User: The target is the histidine utilization repressor of Cohaesibacter, a GntR family transcriptional regulator, or possibly one domain of it.

Its sequence: MESQTAVKYLAIKELILERIKQKQWPPGSLLPTEIQLAEEFGCARATVNRALAQLAEDGIIDRRRKAGSRVNSLPQRSVRVNIVCAMREIEAKGTDYRYQQLRRSFGLAPEWLCDLVDLPKDIEMLYLQSLHFADDQPFQFQEAWLNATDYPEVVDMDFIKQDPFNWVLREMPFLDTTLYLKAQAAHKHVAKCLDIATGDPVLFRSYHGSWSSKTVCFFRRIYRSDYEMISQG

The starting 78-residue minibinder: GNYFGHGLPITKAQFVELLDMVKEEYPDGPTDKQLTAFTKQYIKDNLPHVKTDKAIEETTKQLVKIVKVYLAFEKRSQ

Predicted structure:
Amino acid sequence: MESQTAVKYLAIKELILERIKQKQWPPGSLLPTEIQLAEEFGCARATVNRALAQLAEDGIIDRRRKAGSRVNSLPQRSVRVNIVCAMREIEAKGTDYRYQQLRRSFGLAPEWLCDLVDLPKDIEMLYLQSLHFADDQPFQFQEAWLNATDYPEVVDMDFIKQDPFNWVLREMPFLDTTLYLKAQAAHKHVAKCLDIATGDPVLFRSYHGSWSSKTVCFFRRIYRSDYEMISQG
Amino acid sequence: GNYFGHGLPITKAQFVELLDMVKEEYPDGPTDKQLTAFTKQYIKDNLPHVKTDKAIEETTKQLVKIVKVYLAFEKRSQ
């Protein structure tokens, strides 16, 4: 009796995509509101929201706060880059994972980080360095800055036995993520840790995690030049 | 599907939905009892792979903990 057949968000996504393909909403045009779409499709507003979020992630529409959702004028192709911890990457290669903390300190964020993510200069951060091994060979050098002012519970964590990246994924409020990718020459300390020569190329694969427009964490993950990031669609 | 961080059997989209639903239902903030009951019902309705009463109770406890973290962080960030 109360088995209202809720239209699954994937079905709603497909309906919206079909309307876009048929040019009922042409490229560049504004979509109806979430409320209007929910009424039209006979489903919950939350279901429409999930469908629109997926379409935006697929590059089909562009969602803007207060400006609504627009059909993209040019097709965009993307490959999803999953947020994955070092342990999973290393174990997926069939190698044994080992974690080693190198440094833990408490203080203000460096100026470059404050500028990069518009972090107030008075925010206290827990700073962590770690080295992550595949079959006892250096795989990843990681630096982490965790917001201790707005999430003071982080101060109680020592991270001697666990990767702070794994803990953050479980415990801190970080759902808004930006990925930074950069090639650089290895500085002396990084080179020593990764068992490479100073000046050798390294890949920085960095994550800025935030929620409610406030920085929660920043991770700098540095890899040897033989590292490959593989993502399949 | 995809399970987001926090080590829980819930997607990011579902978690954001849960957060939004809690804030809408309890604009002045839920009590612990209200949040527990609300979250347990969400799990039953939306996470069919969480099947046993024991798994539901454990998932509820962990989700309630995390929801409180997000609500507290948002409040401190204002």

What is the site like?

Reply: The binder's first and third helices and an early loop meet a largely hydrophobic target patch around Y151, P173, L175 and W211, edged by charged residues such as E153, E171 and K214. All structures and binding outcomes here are computed, not measured. Each step makes replacements in the reference, the best binder so far.

User: What do Q14M, K65L and V69I do?

Reply: The variant underperforms in silico, with no reliable pose. Binder K65 forms a salt bridge with target E171, which leucine cannot make, and V69 rests on target Y151 and P173, while Q14 has no steady contact. Losing the charge pair may contribute.

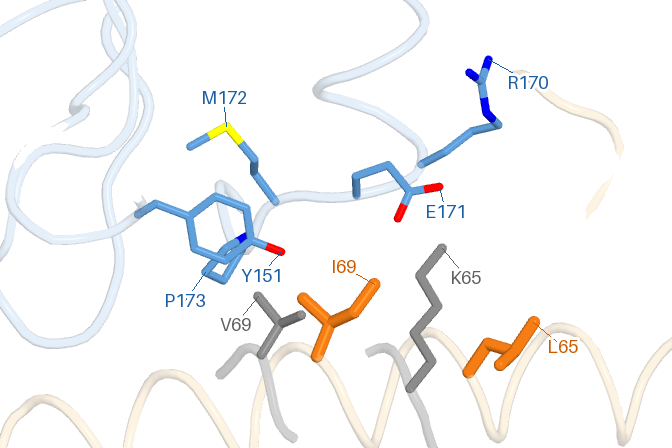
V69I and K65L near target Y151, E171 and P173, with old side chains gray, new ones orange and target residues blue. The close-ups each come from a single predicted structure, whose polar contacts are dashed; the description keeps to bonds found in a majority of the models.

User: And A13M, Q14M and F73L?

Reply: These are computed to be unfavorable, and the placement becomes uncertain. Binder A13 and Q14 have no steady partners, but F73 lies against target D150, P173, W211, K214 and V216. Leucine may fill that space less well.

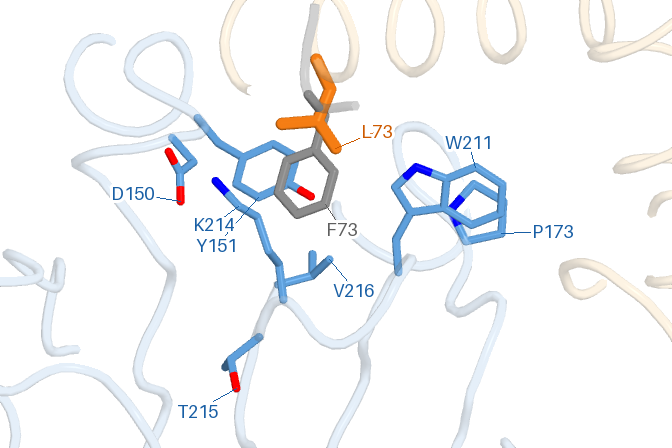
F73L among target D150, P173, W211, K214 and V216.

User: How about H6N with F73E?

Reply: The modelled interface holds about level, so the starting design remains the reference. In a shifted pose, binder N6 leans on target R170, giving up histidine's backbone hydrogen bonds. Binder E73 still touches target P173 and W211, and adds a hydrogen bond to Y151 and a salt bridge with K214. These polar contacts may offset the losses.

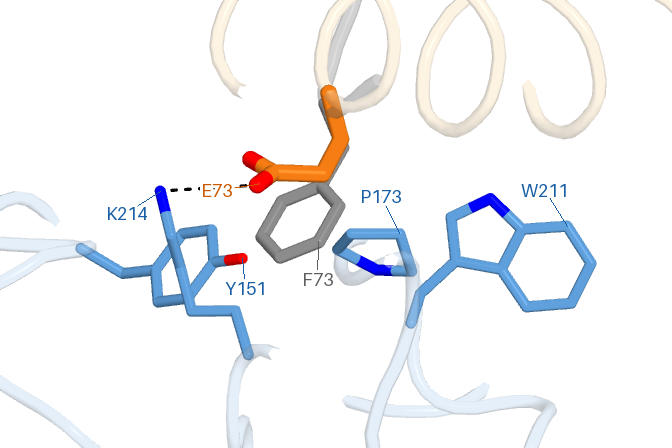
F73E near target Y151, P173, W211 and K214, with the old binder laid onto the new pose.

User: What happens with F15N and K51E?

Reply: The pair outperforms the reference in silico by a wide margin and takes its place. Position 15, in helix 1, moves from target L175 to F174 as the pose shifts. In the binder's loop, F4 leaves target L175 for I83 and L169, and L8 gains target P173. The smaller asparagine may allow this new hydrophobic packing, though position 51, without steady contact before or after, could also contribute.

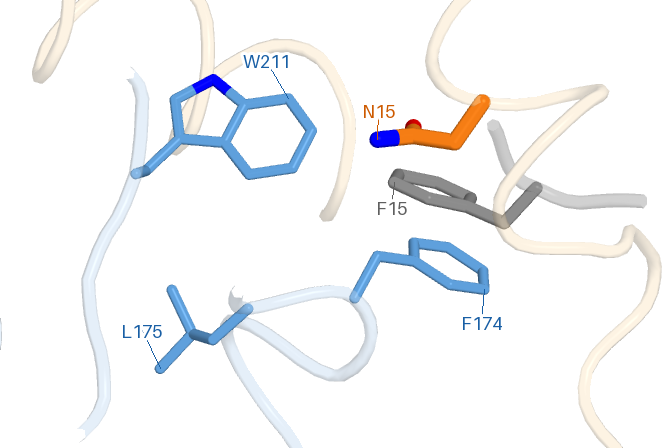
F15N beside target F174, L175 and W211.

User: What about E17D, N46A and I66F?

Reply: The modelled interface improves, making this the new reference. Binder E17 has no steady partner, whereas the shorter D17 meets target Y9 and forms a salt bridge with R50. Position 66 stays on target P173 and F174, now with an aromatic ring that plausibly suits both. Position 46 remains without steady contact. No one replacement can take the credit.

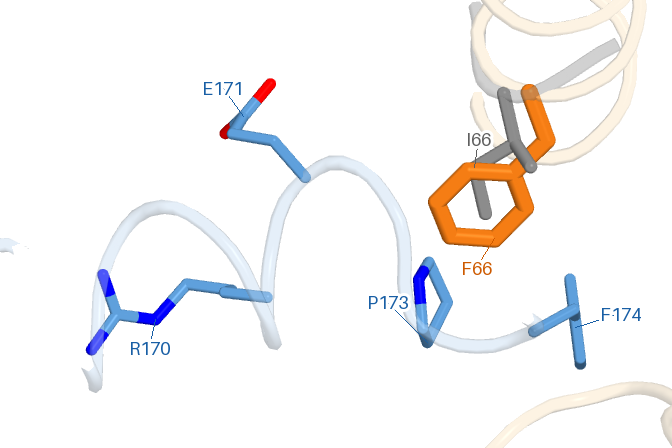
I66F near target P173 and F174, with the old binder laid onto the new pose.

User: What comes of F4Y and F66R?

Reply: They are computed to be strongly unfavorable. Binder F4 nestles among target I83, V84, F165 and L169, but Y4 finds no steady contact in the shifted pose, perhaps because its hydroxyl suits that nonpolar pocket poorly. Binder R66 keeps target P173 and hydrogen-bonds to the R170 backbone, but loses F174.

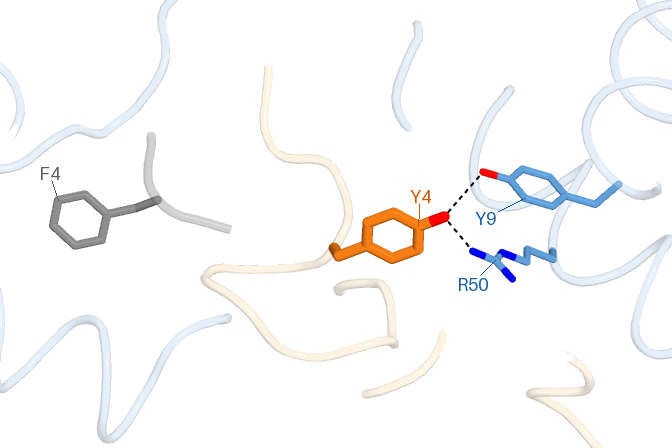
F4Y with target Y9 and R50, the old binder laid onto the new pose.

User: And K65V, F66L and E74L, all in helix 3?

Reply: The modelled interface deteriorates sharply, and no dependable pose emerges. The replacements remove the charge pairing with target E171, the ring against target P173 and F174, and the hydrogen-bond acceptor for target W211. Aliphatic side chains supply none of these, and any of the losses could matter.

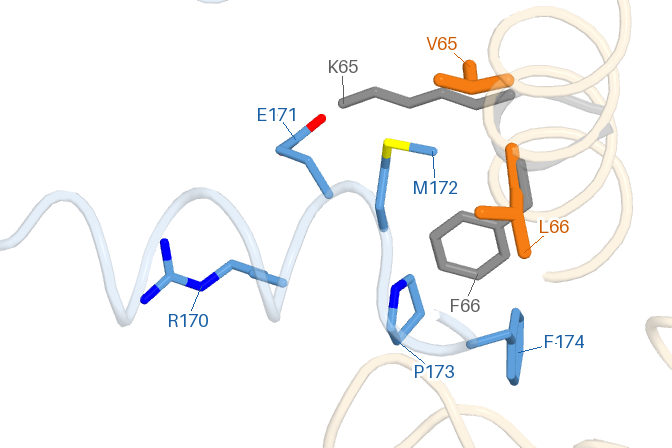
F66L and K65V near target E171, P173 and F174, laid onto the reference pose.

User: How do N15F, F73P and E74K fare?

Reply: They underperform heavily in silico, without a convincing placement. Position 15 regains its bulk beside target F174. Proline removes the ring lying on target Y151 and W211 and probably distorts helix 3, while lysine cannot accept W211's hydrogen bond as glutamate can.

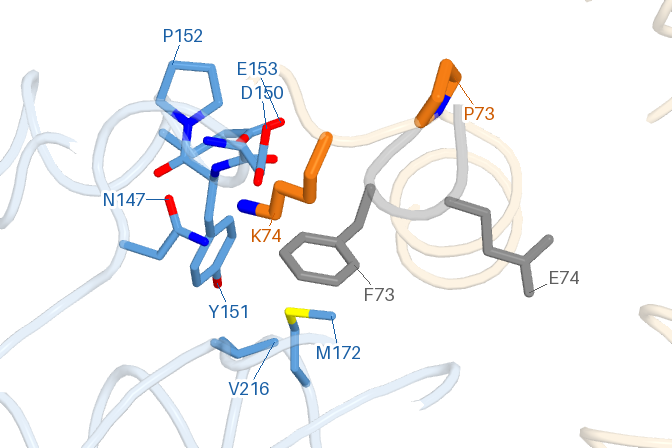
F73P and E74K with target D150, Y151 and V216, laid onto the reference pose.

User: What about F4L and I10M in the loop?

Reply: This pair is computed to be highly unfavorable, leaving the pose unresolved. Binder F4 occupies the target's I83 and F165 pocket, and I10 lies on target F174. Both replacements are hydrophobic, which suggests that shape matters too.

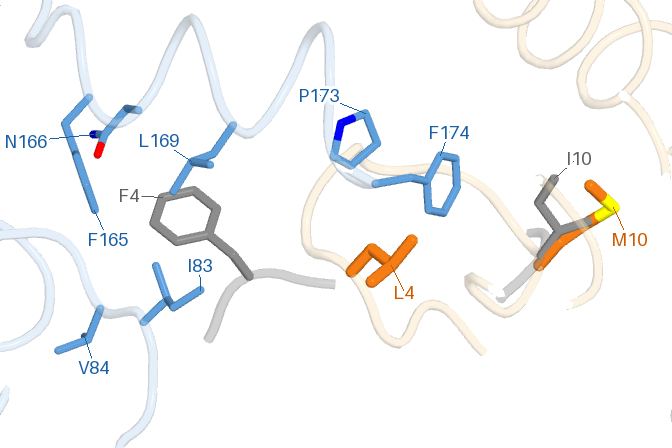
F4L and I10M near target I83, F165, L169 and F174, laid onto the reference pose.

User: And F4M, I10W and N15V?

Reply: The modelled interface deteriorates greatly. Binder M4 retains target I83 and L169 but loses V84 and F165, so it seems to fill the pocket incompletely. Positions 10 and 15 both stay on target F174, yet the pose shifts and binder L8 loses target P173.

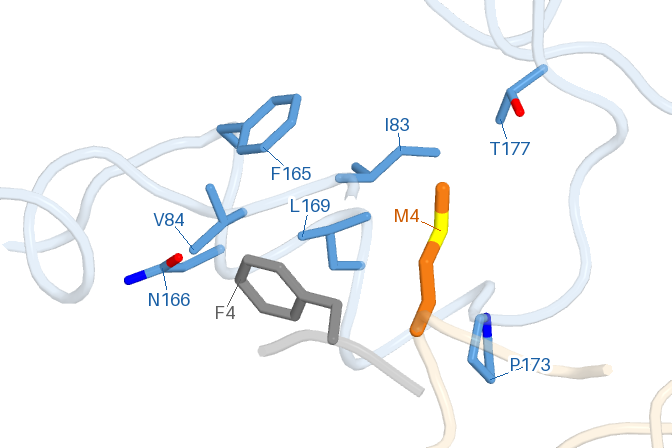
F4M among target I83, V84, F165 and L169.

User: What do D17M and D45E do?

Reply: The variant falls far behind the reference, underperforming in silico. Uncharged binder M17 gives up target Y9 and the R50 salt bridge, settling on target R45 and N49. The shifted pose also puts binder K23 near target R65, a likely repulsion. Binder position 45 only grazes the target either way.

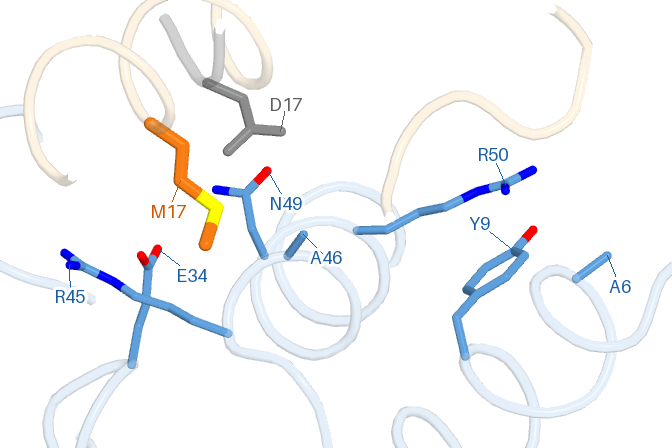
D17M with target Y9, R45, N49 and R50.

User: How about F4V with V69I?

Reply: Together they are computed to be very unfavorable. Of the target pocket's residues, binder V4 keeps only L169, and also touches R170; valine is probably too short to fill it. Binder I69 keeps target M172 but trades Y151 for E171 and P173 as the pose moves.

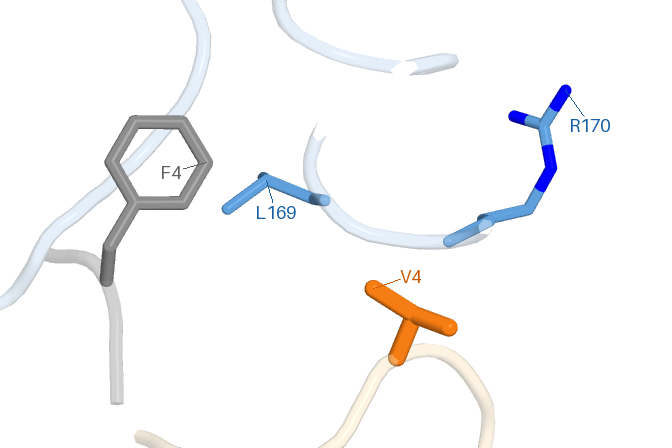
F4V beside target L169 and R170, with the old binder laid onto the new pose.

User: And A13V, Q41K and F73Y?

Reply: A large deterioration of the modelled interface follows. Binder Y73 hydrogen-bonds to target E153 but leaves D150, W211, K214 and V216. Position 13 exchanges a backbone hydrogen bond to target Y9 for contact with Q54, and binder K41 merely brushes the target. In the shifted pose, binder L8 and I10 lose target F174, so the new hydrogen bond apparently cannot repay the lost packing.

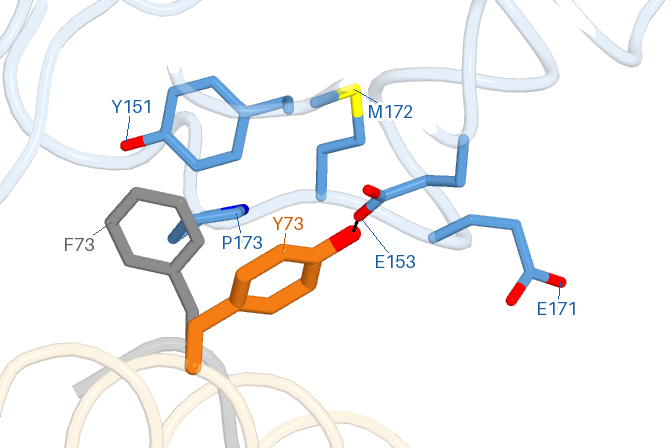
F73Y near target Y151, E153 and P173, with the old binder laid onto the new pose.

User: What happens with Y42M and V69Y?

Reply: This design underperforms severely in silico and has no trustworthy pose. Binder V69 fits against target Y151 and M172, where tyrosine may be too bulky. Binder Y42 has no steady target contact, so contacts cannot explain any effect there.

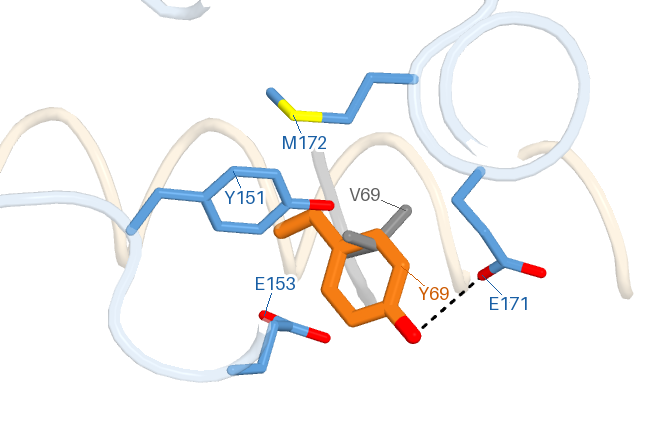
V69Y near target Y151 and M172.

User: What about L8R, K12Y and D17A?

Reply: The combination is computed to be strongly unfavorable. Binder R8 keeps target P173 and F174, but brings a charge to that nonpolar surface. Binder Y12 stays on target F174 and reaches W211, but has a hydrogen bond to D176 in place of a salt bridge. Binder A17 loses target Y9 and R50. With the pose shifted, two lost charge pairs could explain the decline.

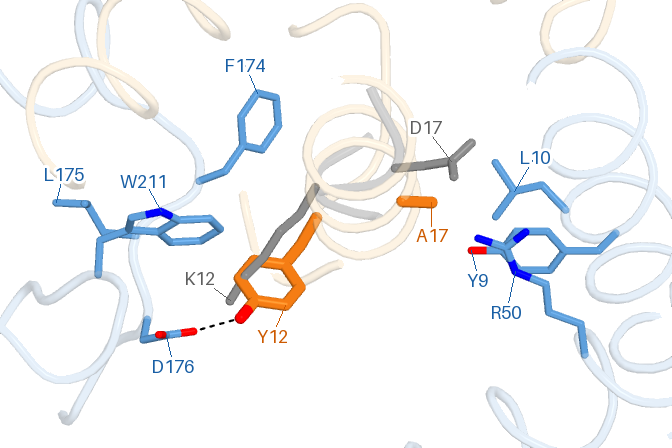
K12Y and D17A with target Y9, R50, F174, D176 and W211.

User: Which design is best overall, and what does this target want?

Reply: The reference from step 5, carrying F15N, K51E, E17D, N46A and I66F, far outperforms the start in silico, with a confidently predicted interface.

Its sequence: GNYFGHGLPITKAQNVDLLDMVKEEYPDGPTDKQLTAFTKQYIKDALPHVETDKAIEETTKQLVKFVKVYLAFEKRSQ

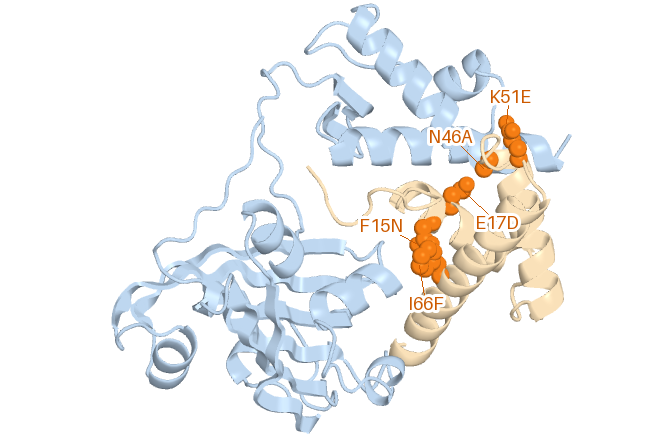
The final complex, with the target pale blue, the binder pale orange and side chains that differ from the start as orange spheres.

The predictions favor a hydrophobic center: binder F4 in the target's I83, V84, F165 and L169 pocket, and binder L8, I10 and F66 over the target's P173 and F174 surface, with a small, polar N15 alongside. Helix 3 adds a compact V69 on target Y151 and M172, and Y70 and F73 against target W211. Glutamate at 73 is tolerated alongside H6N, though only tried on the starting design.

Around that center, they favor complementary polar partners: binder D17 for target R50, K12 for target D176, K65 for target E171 and E74 for target W211.

They disfavor shrinking or hydroxylating binder F4, enlarging V69, putting proline in helix 3 and removing those polar partners. Since every step combines replacements, each single-position preference remains an inference.